Mutating a nanobody against a Phaeodactylibacter BamD-like protein

The target was the outer membrane lipoprotein BamD-like domain-containing protein from Phaeodactylibacter.

Target sequence: MKTLNILTFALAALIFTACGDPSRMADEDKPKDRLAEEILALEGTLKKQMDNPTIDTASAVSLIIKSDLFADRFQQDSLTPHFLFKSGAVARGIGQYEKAIDLWDRVVTVYPDFEKVPESLFFQGFTYDNDLENMPKAEEKYEAFLQQFPKHPIAKDAKMLLAVVQSGKSANEVVKEFQQNNQATE

Starting nanobody, numbered sequentially along the chain: QVQLQESGGGLVMTGGSLRLSCAVSGRTLLSFIIAWFRQAPGKEREFVSGMEGLFGDAYSADSVKDRFTISRDKTKNTVYLQMNSLKPEDTAVYYCAAAKPGNNLRKTSPSQYDYWGQGTQVTVSS

This is the structural model for those sequences.
């Protein structure tokens, strides 16, 4: 009976003291559900700012750091690839392009069955193409995407983007050639 | 480099319709958010409607969302603004603008856009 009373009192005390100062707890020590709730709250904060002319960079950086840590601590959690995927988009949005590519690389390599693997692979290519101007890497990612996911809804767009990267031609020239090729055979 | 050219402006009667075109050159529209702004005489440039180029997510100012529709033709590298039920207060120079998407935020301020067209006049008479 002593052990049951101590456990019941400790559980009740934990419940009541949970209103204390959770901000003192380091992210490394937070329970999984608390860290997940904080990441979700930051996602909500950033979504509400979608129409703002300025970006809350502090919230974006915090989301990226917490999502990295969540993935390191809880690799098998079902939320982990979701957090990696969304934090990649947030990282790209604040100009952390290499970080975005790294976060999406973890999605593609560690969680190959995750539903957003195709988008993760595509966005790596898109970021190499448009933000880093690394055409060899962009080509590699677009080709890998098209090989693995040829029926994906963005596959047509990926083909057009790849053609521009491969040719060095202007977008108008590539679009014109694409129209001619589509009318003839494709 | 990226260039934007508007067309399709003109004179139209109240209640009429008009479709504006924004031809994008130099790069594919897939890489940008494309938006329409307008500037009436003596007023500041104001947001009308915008679209993320890759996925086509659209957003519009409340004053026009029931009457104006933004769309794109990816094969023509062109963005359109369909304007229906036009009113005299829609009279303005209409500008096409482009910005890199960056984050997931919708862009409604002129200062967020890096590339601008020359504008096309829309005049709605009573």

All structures and binding effects described here were inferred by computation, and none was measured.

The first mutant, Ser31Thr/Gly102Leu/Leu105Tyr, ranked lower than the starting design, which remained the parent. In CDR1, Ser31 had hydrogen-bonded to target Asn130, whereas threonine only brushed it. In CDR3, Leu102 gained nothing, and Tyr105 kept target Met50 and reached Ile55 while binder Asn103 lost it. The extra bulk seemed merely to trade contacts.

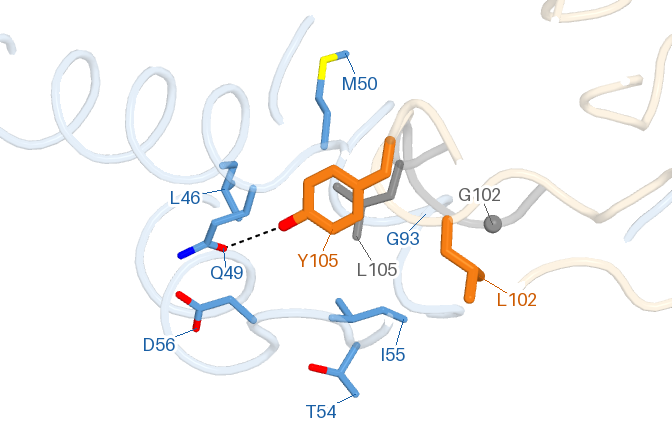
Leu105Tyr and Gly102Leu, with old side chains gray, new ones orange, and target residues including Met50, Ile55 and Gly93 blue. Throughout, dashed lines are the polar contacts of just the one model drawn; only those that persist from model to model count as bonds in the text.

Leu30Met/Leu105Ser was predicted to bind worse. Leu30 in CDR1 had rested against target Asp157 and Leu161, and methionine kept only Asp157. The small, polar Ser105 let go of target Met50, and binder Asn103 lost its packing too, suggesting that hydrophobic contact mattered in both loops.

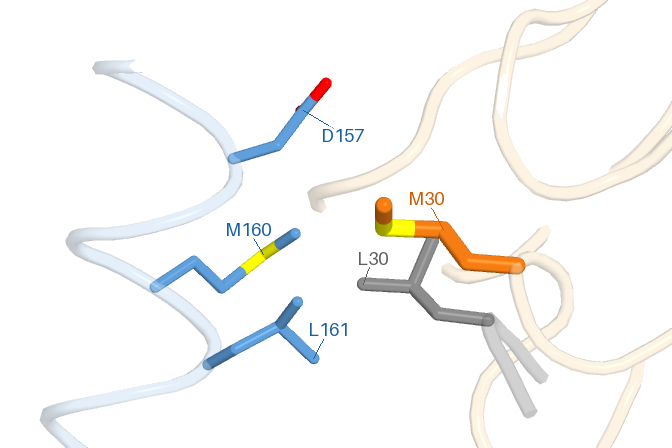
Leu30Met beside target Asp157, Met160 and Leu161.

Leu30Phe/Ser31Ala/Phe55Gly ranked far lower. It could not be placed reliably, so its new contacts were unknown. Alanine removed the hydroxyl available to target Asn130, and glycine removed the CDR2 ring that had lain against target Phe123 and Ile154, both plausible costs.

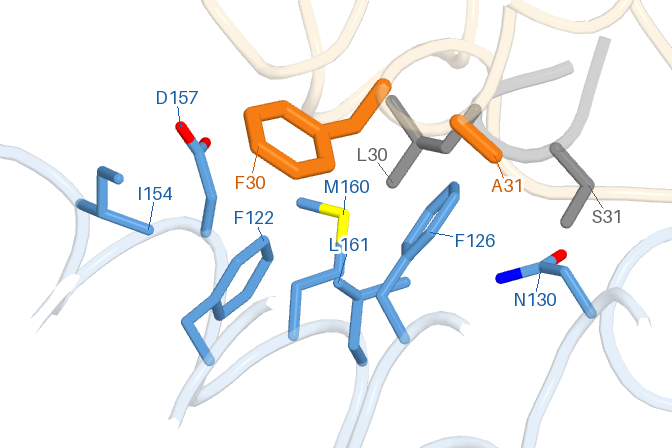
Leu30Phe and Ser31Ala near target Phe126, Asn130 and Asp157.

Arg27Val/Leu105Trp/Arg106His underperformed in silico, with an uncertain binding geometry. The parent's Arg27 had only grazed the target, but Leu105 and Arg106 both leaned on target Met50, and Arg106 also met Asp51. Disturbing that pair may have been the problem.

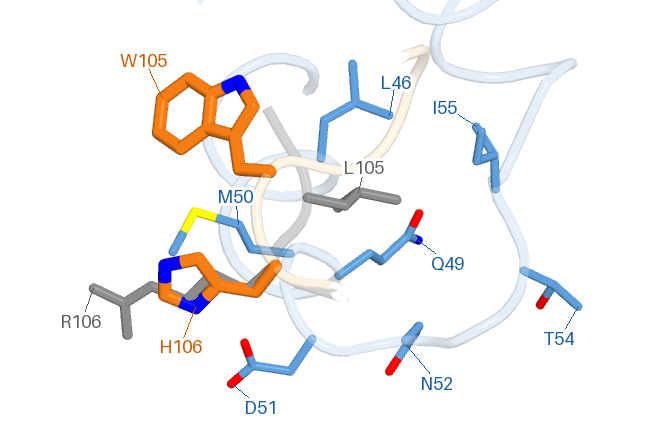
Arg106His and Leu105Trp, overlaid on the parent's pose, near target Met50, Asp51 and Ile55.

With Leu30Ala/Arg106Pro, the modelled interaction became much weaker, and no dependable complex emerged. Alanine was probably too short to replace leucine against target Leu161, while proline removed a positive charge beside target Asp51 and constrained the CDR3 backbone.

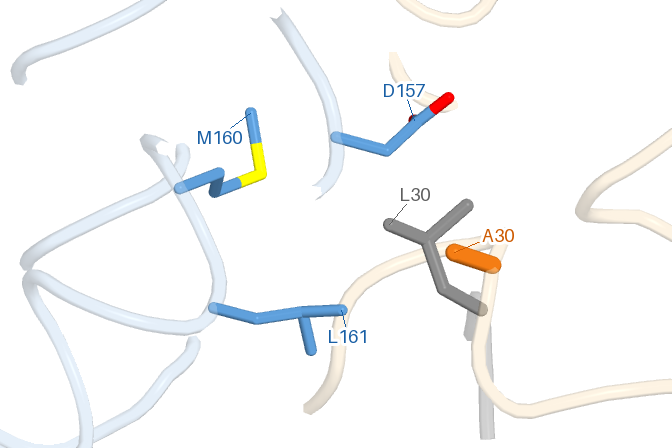
Leu30Ala with target Asp157, Met160 and Leu161.

Leu30Tyr/Arg106Thr was expected to be a much weaker binder and likewise had no trustworthy placement. Mutants with smaller and larger residues at binder position 30 had now both lost, hinting that shape mattered beside target Leu161, although losing Arg106 could also have explained this result.

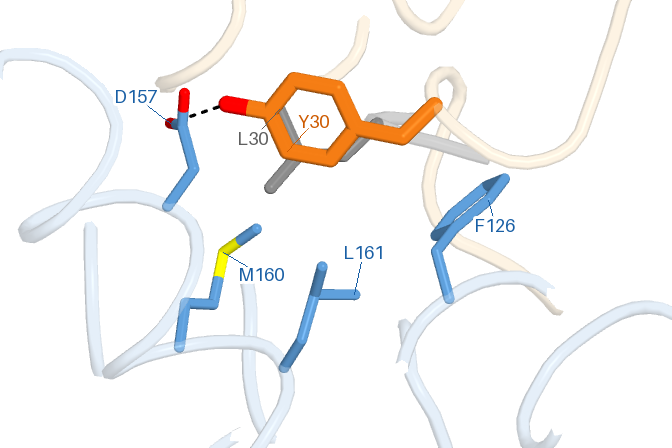
Leu30Tyr among target Phe126, Asp157 and Leu161.

Arg27Trp/Leu54Ile ranked far below the parent. Leu54 in CDR2 had sat against target Phe122 and Asp157. Isoleucine, branching closer to the backbone, may have fitted poorly, but the mutant's position was unresolved and the bulky tryptophan was an equally possible cause.

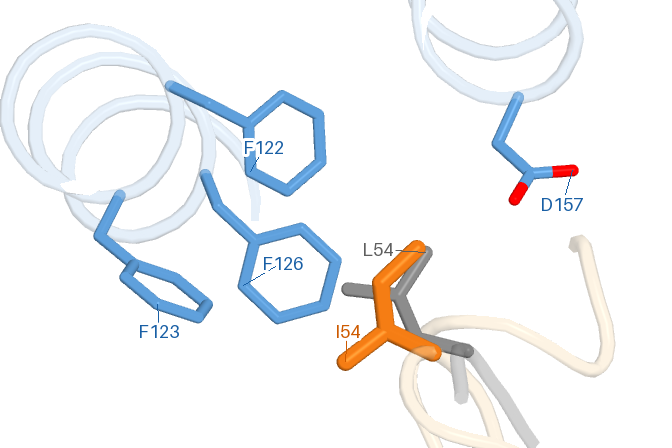
Leu54Ile, superimposed on the parent's pose, near target Phe122, Phe123 and Asp157.

Pro101Asp/Gly102Lys was predicted to bind better and became the parent. Pro101 had made no lasting contact, whereas Asp101 formed a backbone hydrogen bond to target Arg92, perhaps because removing proline freed the loop. Lys102 only skimmed target Arg92, Gly93, Tyr97 and Asp131. Further along CDR3, Leu105 picked up target Thr54, while Asn103 and Arg106 stopped packing against target Ile55 and Asp51, respectively. Neither mutation could be credited alone.

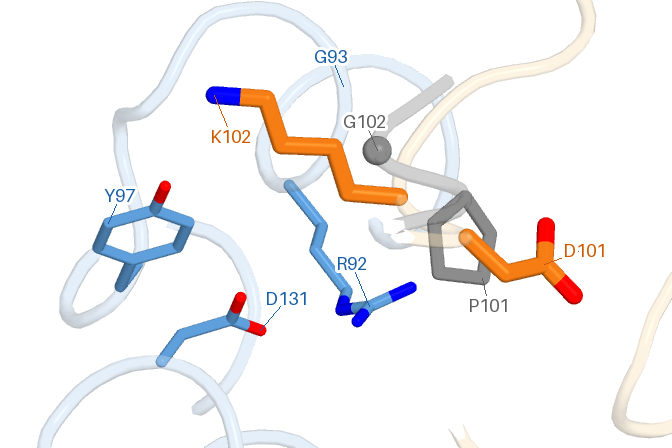
Gly102Lys and Pro101Asp near target Arg92, Gly93, Tyr97 and Asp131.

Phe55Leu/Leu105Ile fell far below this new parent in the ranking and gave no reliable structure of the complex. Binder Phe55 had contacted target Phe123, and Leu105 had covered target Met50, Thr54 and Ile55. Both replacements stayed hydrophobic, so at least one site apparently needed a particular shape as well.

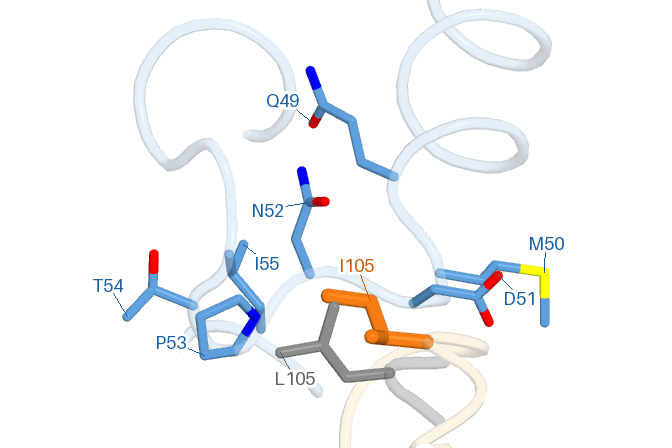
Leu105Ile beside target Met50, Thr54 and Ile55.

Ser31Ile/Leu105Gly was predicted to bind much worse. Its contacts could not be assigned, but isoleucine had no hydroxyl to offer target Asn130, and glycine had no side chain to lay against the target's Met50 loop.

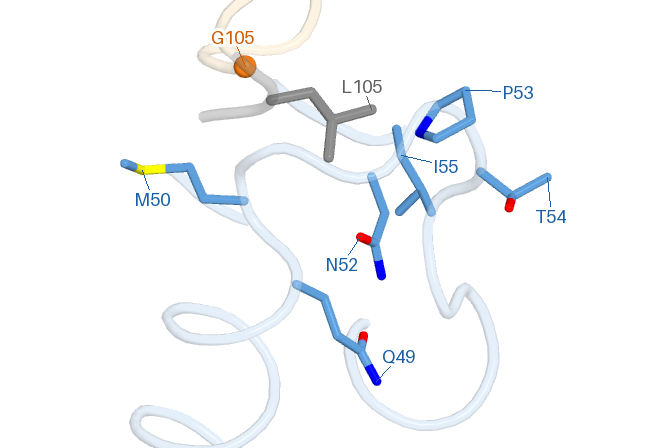
Leu105Gly with target Met50, Pro53, Thr54 and Ile55.

Gly26Trp/Leu54Lys/Asn104Thr underperformed badly in silico, leaving its orientation in doubt. Binder Gly26 and Asn104 had been marginal contacts, whereas Leu54 had nestled against target Phe122 and Phe123. Putting a charge beside those rings was a likely penalty.

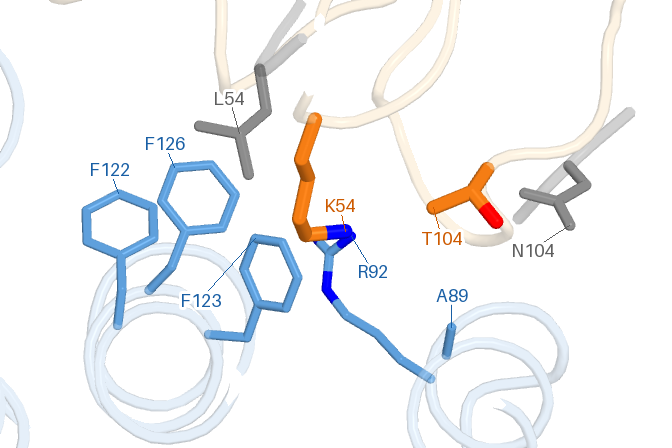
Leu54Lys and Asn104Thr near target Arg92, Phe122 and Phe123.

For Asn104Phe/Leu105Gln, the modelled interaction weakened sharply, and no arrangement was convincing. Glutamine put a polar amide where leucine had covered target Met50 and Ile55, which may have masked any effect of the phenylalanine.

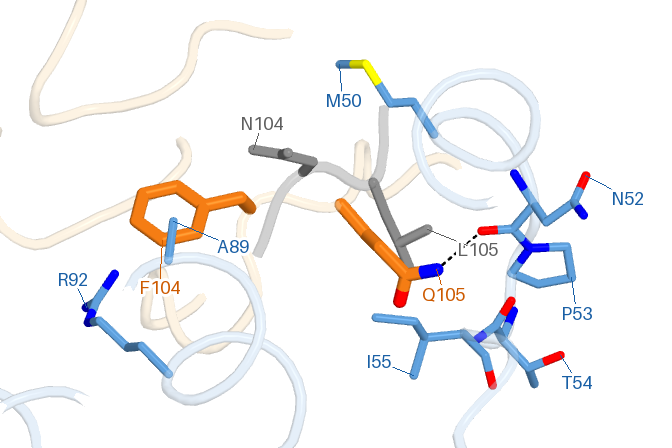
Leu105Gln and Asn104Phe with target Met50, Ile55, Ala89 and Arg92.

Gly26Gln/Leu54Gly ranked much lower and could not be positioned with confidence. Gly26 had only lightly met target Ser170, Ala171 and Asn172, so stripping the leucine from target Phe122 and Phe123 seemed the simpler explanation, though CDR1 may also have needed glycine's flexibility.

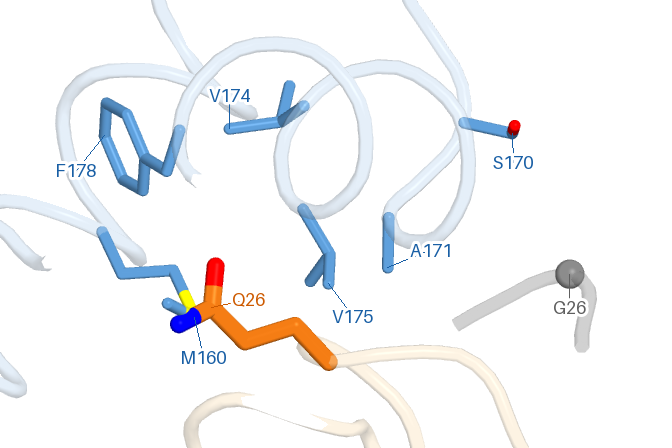
Gly26Gln, laid onto the parent's pose, near target Ser170, Ala171 and Val175.

Leu30Ile/Asp101Gly/Arg106Glu was expected to be a far weaker binder. Ile30 exchanged target Leu161 for Phe122, and Gly101 lost the bond to target Arg92. Glu106 gave up arginine's packing and backbone hydrogen bond with target Met50, possibly repelled by the neighbouring Asp51. The nanobody shifted, gaining a salt bridge from its Glu52 to target Arg92 and new CDR2 packing. Those gains apparently did not compensate, as binder Ser31, Lys74 and Leu105 also lost interactions with target Asn130, Asp157 and Met50, respectively.

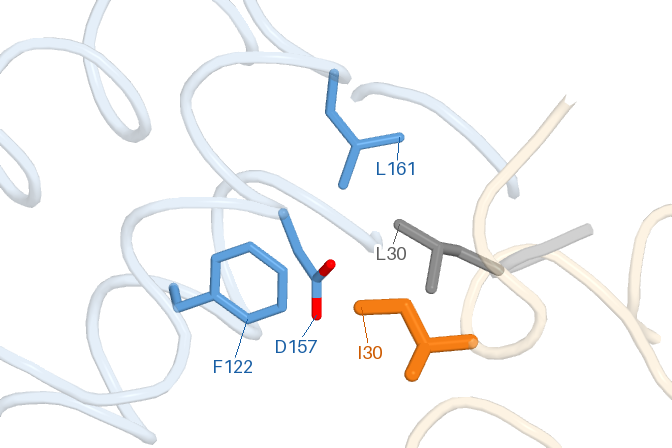
Leu30Ile beside target Phe122, Asp157 and Leu161.

Arg27His/Leu105Tyr/Arg106His ranked lower. His106 preserved the contacts with target Met50 and hydrogen-bonded to Asp51, but Tyr105 lost Met50. Target Asn130 lost the hydrogen bonds it had received from the parent's Arg27 and Ser31, and a new one from the binder's Asp101 backbone seemed insufficient to make up for them.

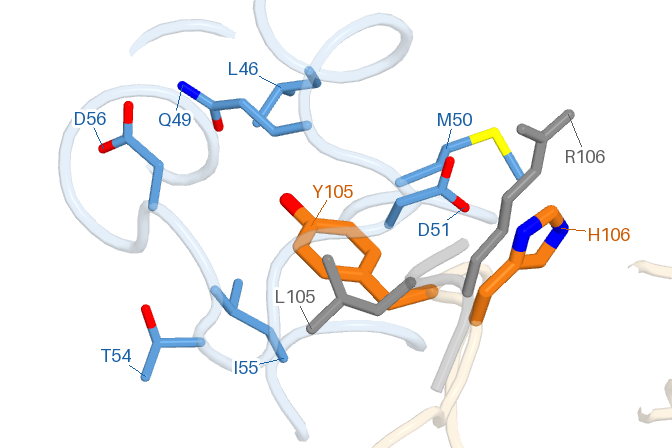
Leu105Tyr and Arg106His near target Met50, Asp51, Thr54 and Ile55.

Asn104Leu/Lys107Asn outperformed the parent in silico and was carried forward. Asn104 had scarcely reached target Met50, whereas Leu104 settled against target Ile55, Val90 and Gly93, a nonpolar patch suited to an aliphatic side chain. Asn107 made only glancing contact with target Met50, where lysine had made no steady contact. Binder Lys100 regained a hydrogen bond to the target's Asn130 backbone and binder Gln112 returned to target Pro53, while Asn103 left target Gly93. The leucine's packing was a plausible explanation, but it was never tested alone.

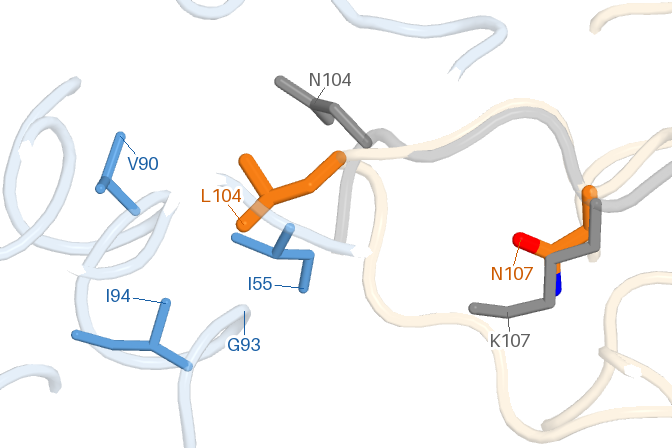
Asn104Leu and Lys107Asn with target Ile55, Val90, Gly93 and Ile94.

With Phe32Tyr/Asp101Tyr/Asn103Gly, the modelled interaction grew stronger, and all three mutations were kept. Binder positions 32 and 103 had no persistent contact before or after, and Tyr101 retained the backbone bond to target Arg92, indicating that this bond needed no negative charge. Binder Leu54 traded target Phe123 for Asp157, and Arg27 lost its bond to target Asn130. These contacts did not explain the gain.

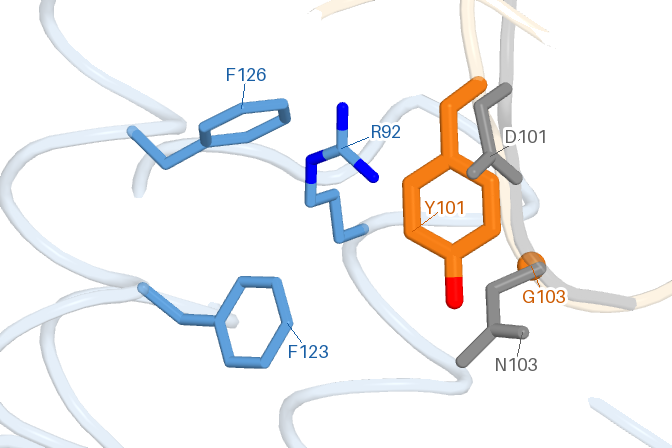
Asp101Tyr and Asn103Gly near target Arg92, Phe123 and Phe126.

That mutant was the best overall. It carried Phe32Tyr/Pro101Tyr/Gly102Lys/Asn103Gly/Asn104Leu/Lys107Asn, ranked far higher than the starting design and had a confidently predicted interface.

Final sequence: QVQLQESGGGLVMTGGSLRLSCAVSGRTLLSYIIAWFRQAPGKEREFVSGMEGLFGDAYSADSVKDRFTISRDKTKNTVYLQMNSLKPEDTAVYYCAAAKYKGLLRNTSPSQYDYWGQGTQVTVSS

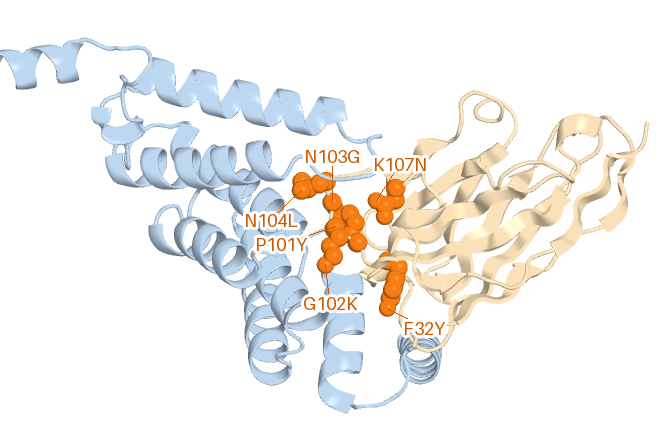
The final complex, with the target pale blue, the binder pale orange and side chains that differ from the start as orange spheres.

Overall, the predictions favored well-fitted hydrophobic side chains against the target's helices: binder Leu30 on Asp157, Met160 and Leu161, binder Leu54 on Phe122 and Asp157, and the binder's aromatic Phe55 on Phe123 and Ile154. In CDR3 they favored adjacent leucines, Leu104 on target Ile55, Val90 and Gly93, and Leu105 on target Met50, Thr54 and Ile55.

Around these, the favored design placed a small hydroxyl, Ser31, at target Asn130, and the positive charges of Lys74 and Arg106 in salt bridges with target Asp157 and Asp51. Hydrogen bonds involving backbone atoms tied binder Thr75, Lys100, Tyr101, Arg106 and Gln112 to target Gln179, Asn130, Arg92, Met50 and Pro53, respectively. At position 101, aspartate and tyrosine supported that bond, while proline and glycine did not.

Every mutant that altered binder Leu30, Ser31, Leu54, Phe55, Leu105 or Arg106 ranked lower, although no mutation was tested singly. The predictions therefore argued against shrinking, enlarging or adding polarity to those hydrophobic anchors, against even conservative swaps there, and against an acid at 106. They favored keeping the anchors and varying the loosely engaged CDR3 positions beside them.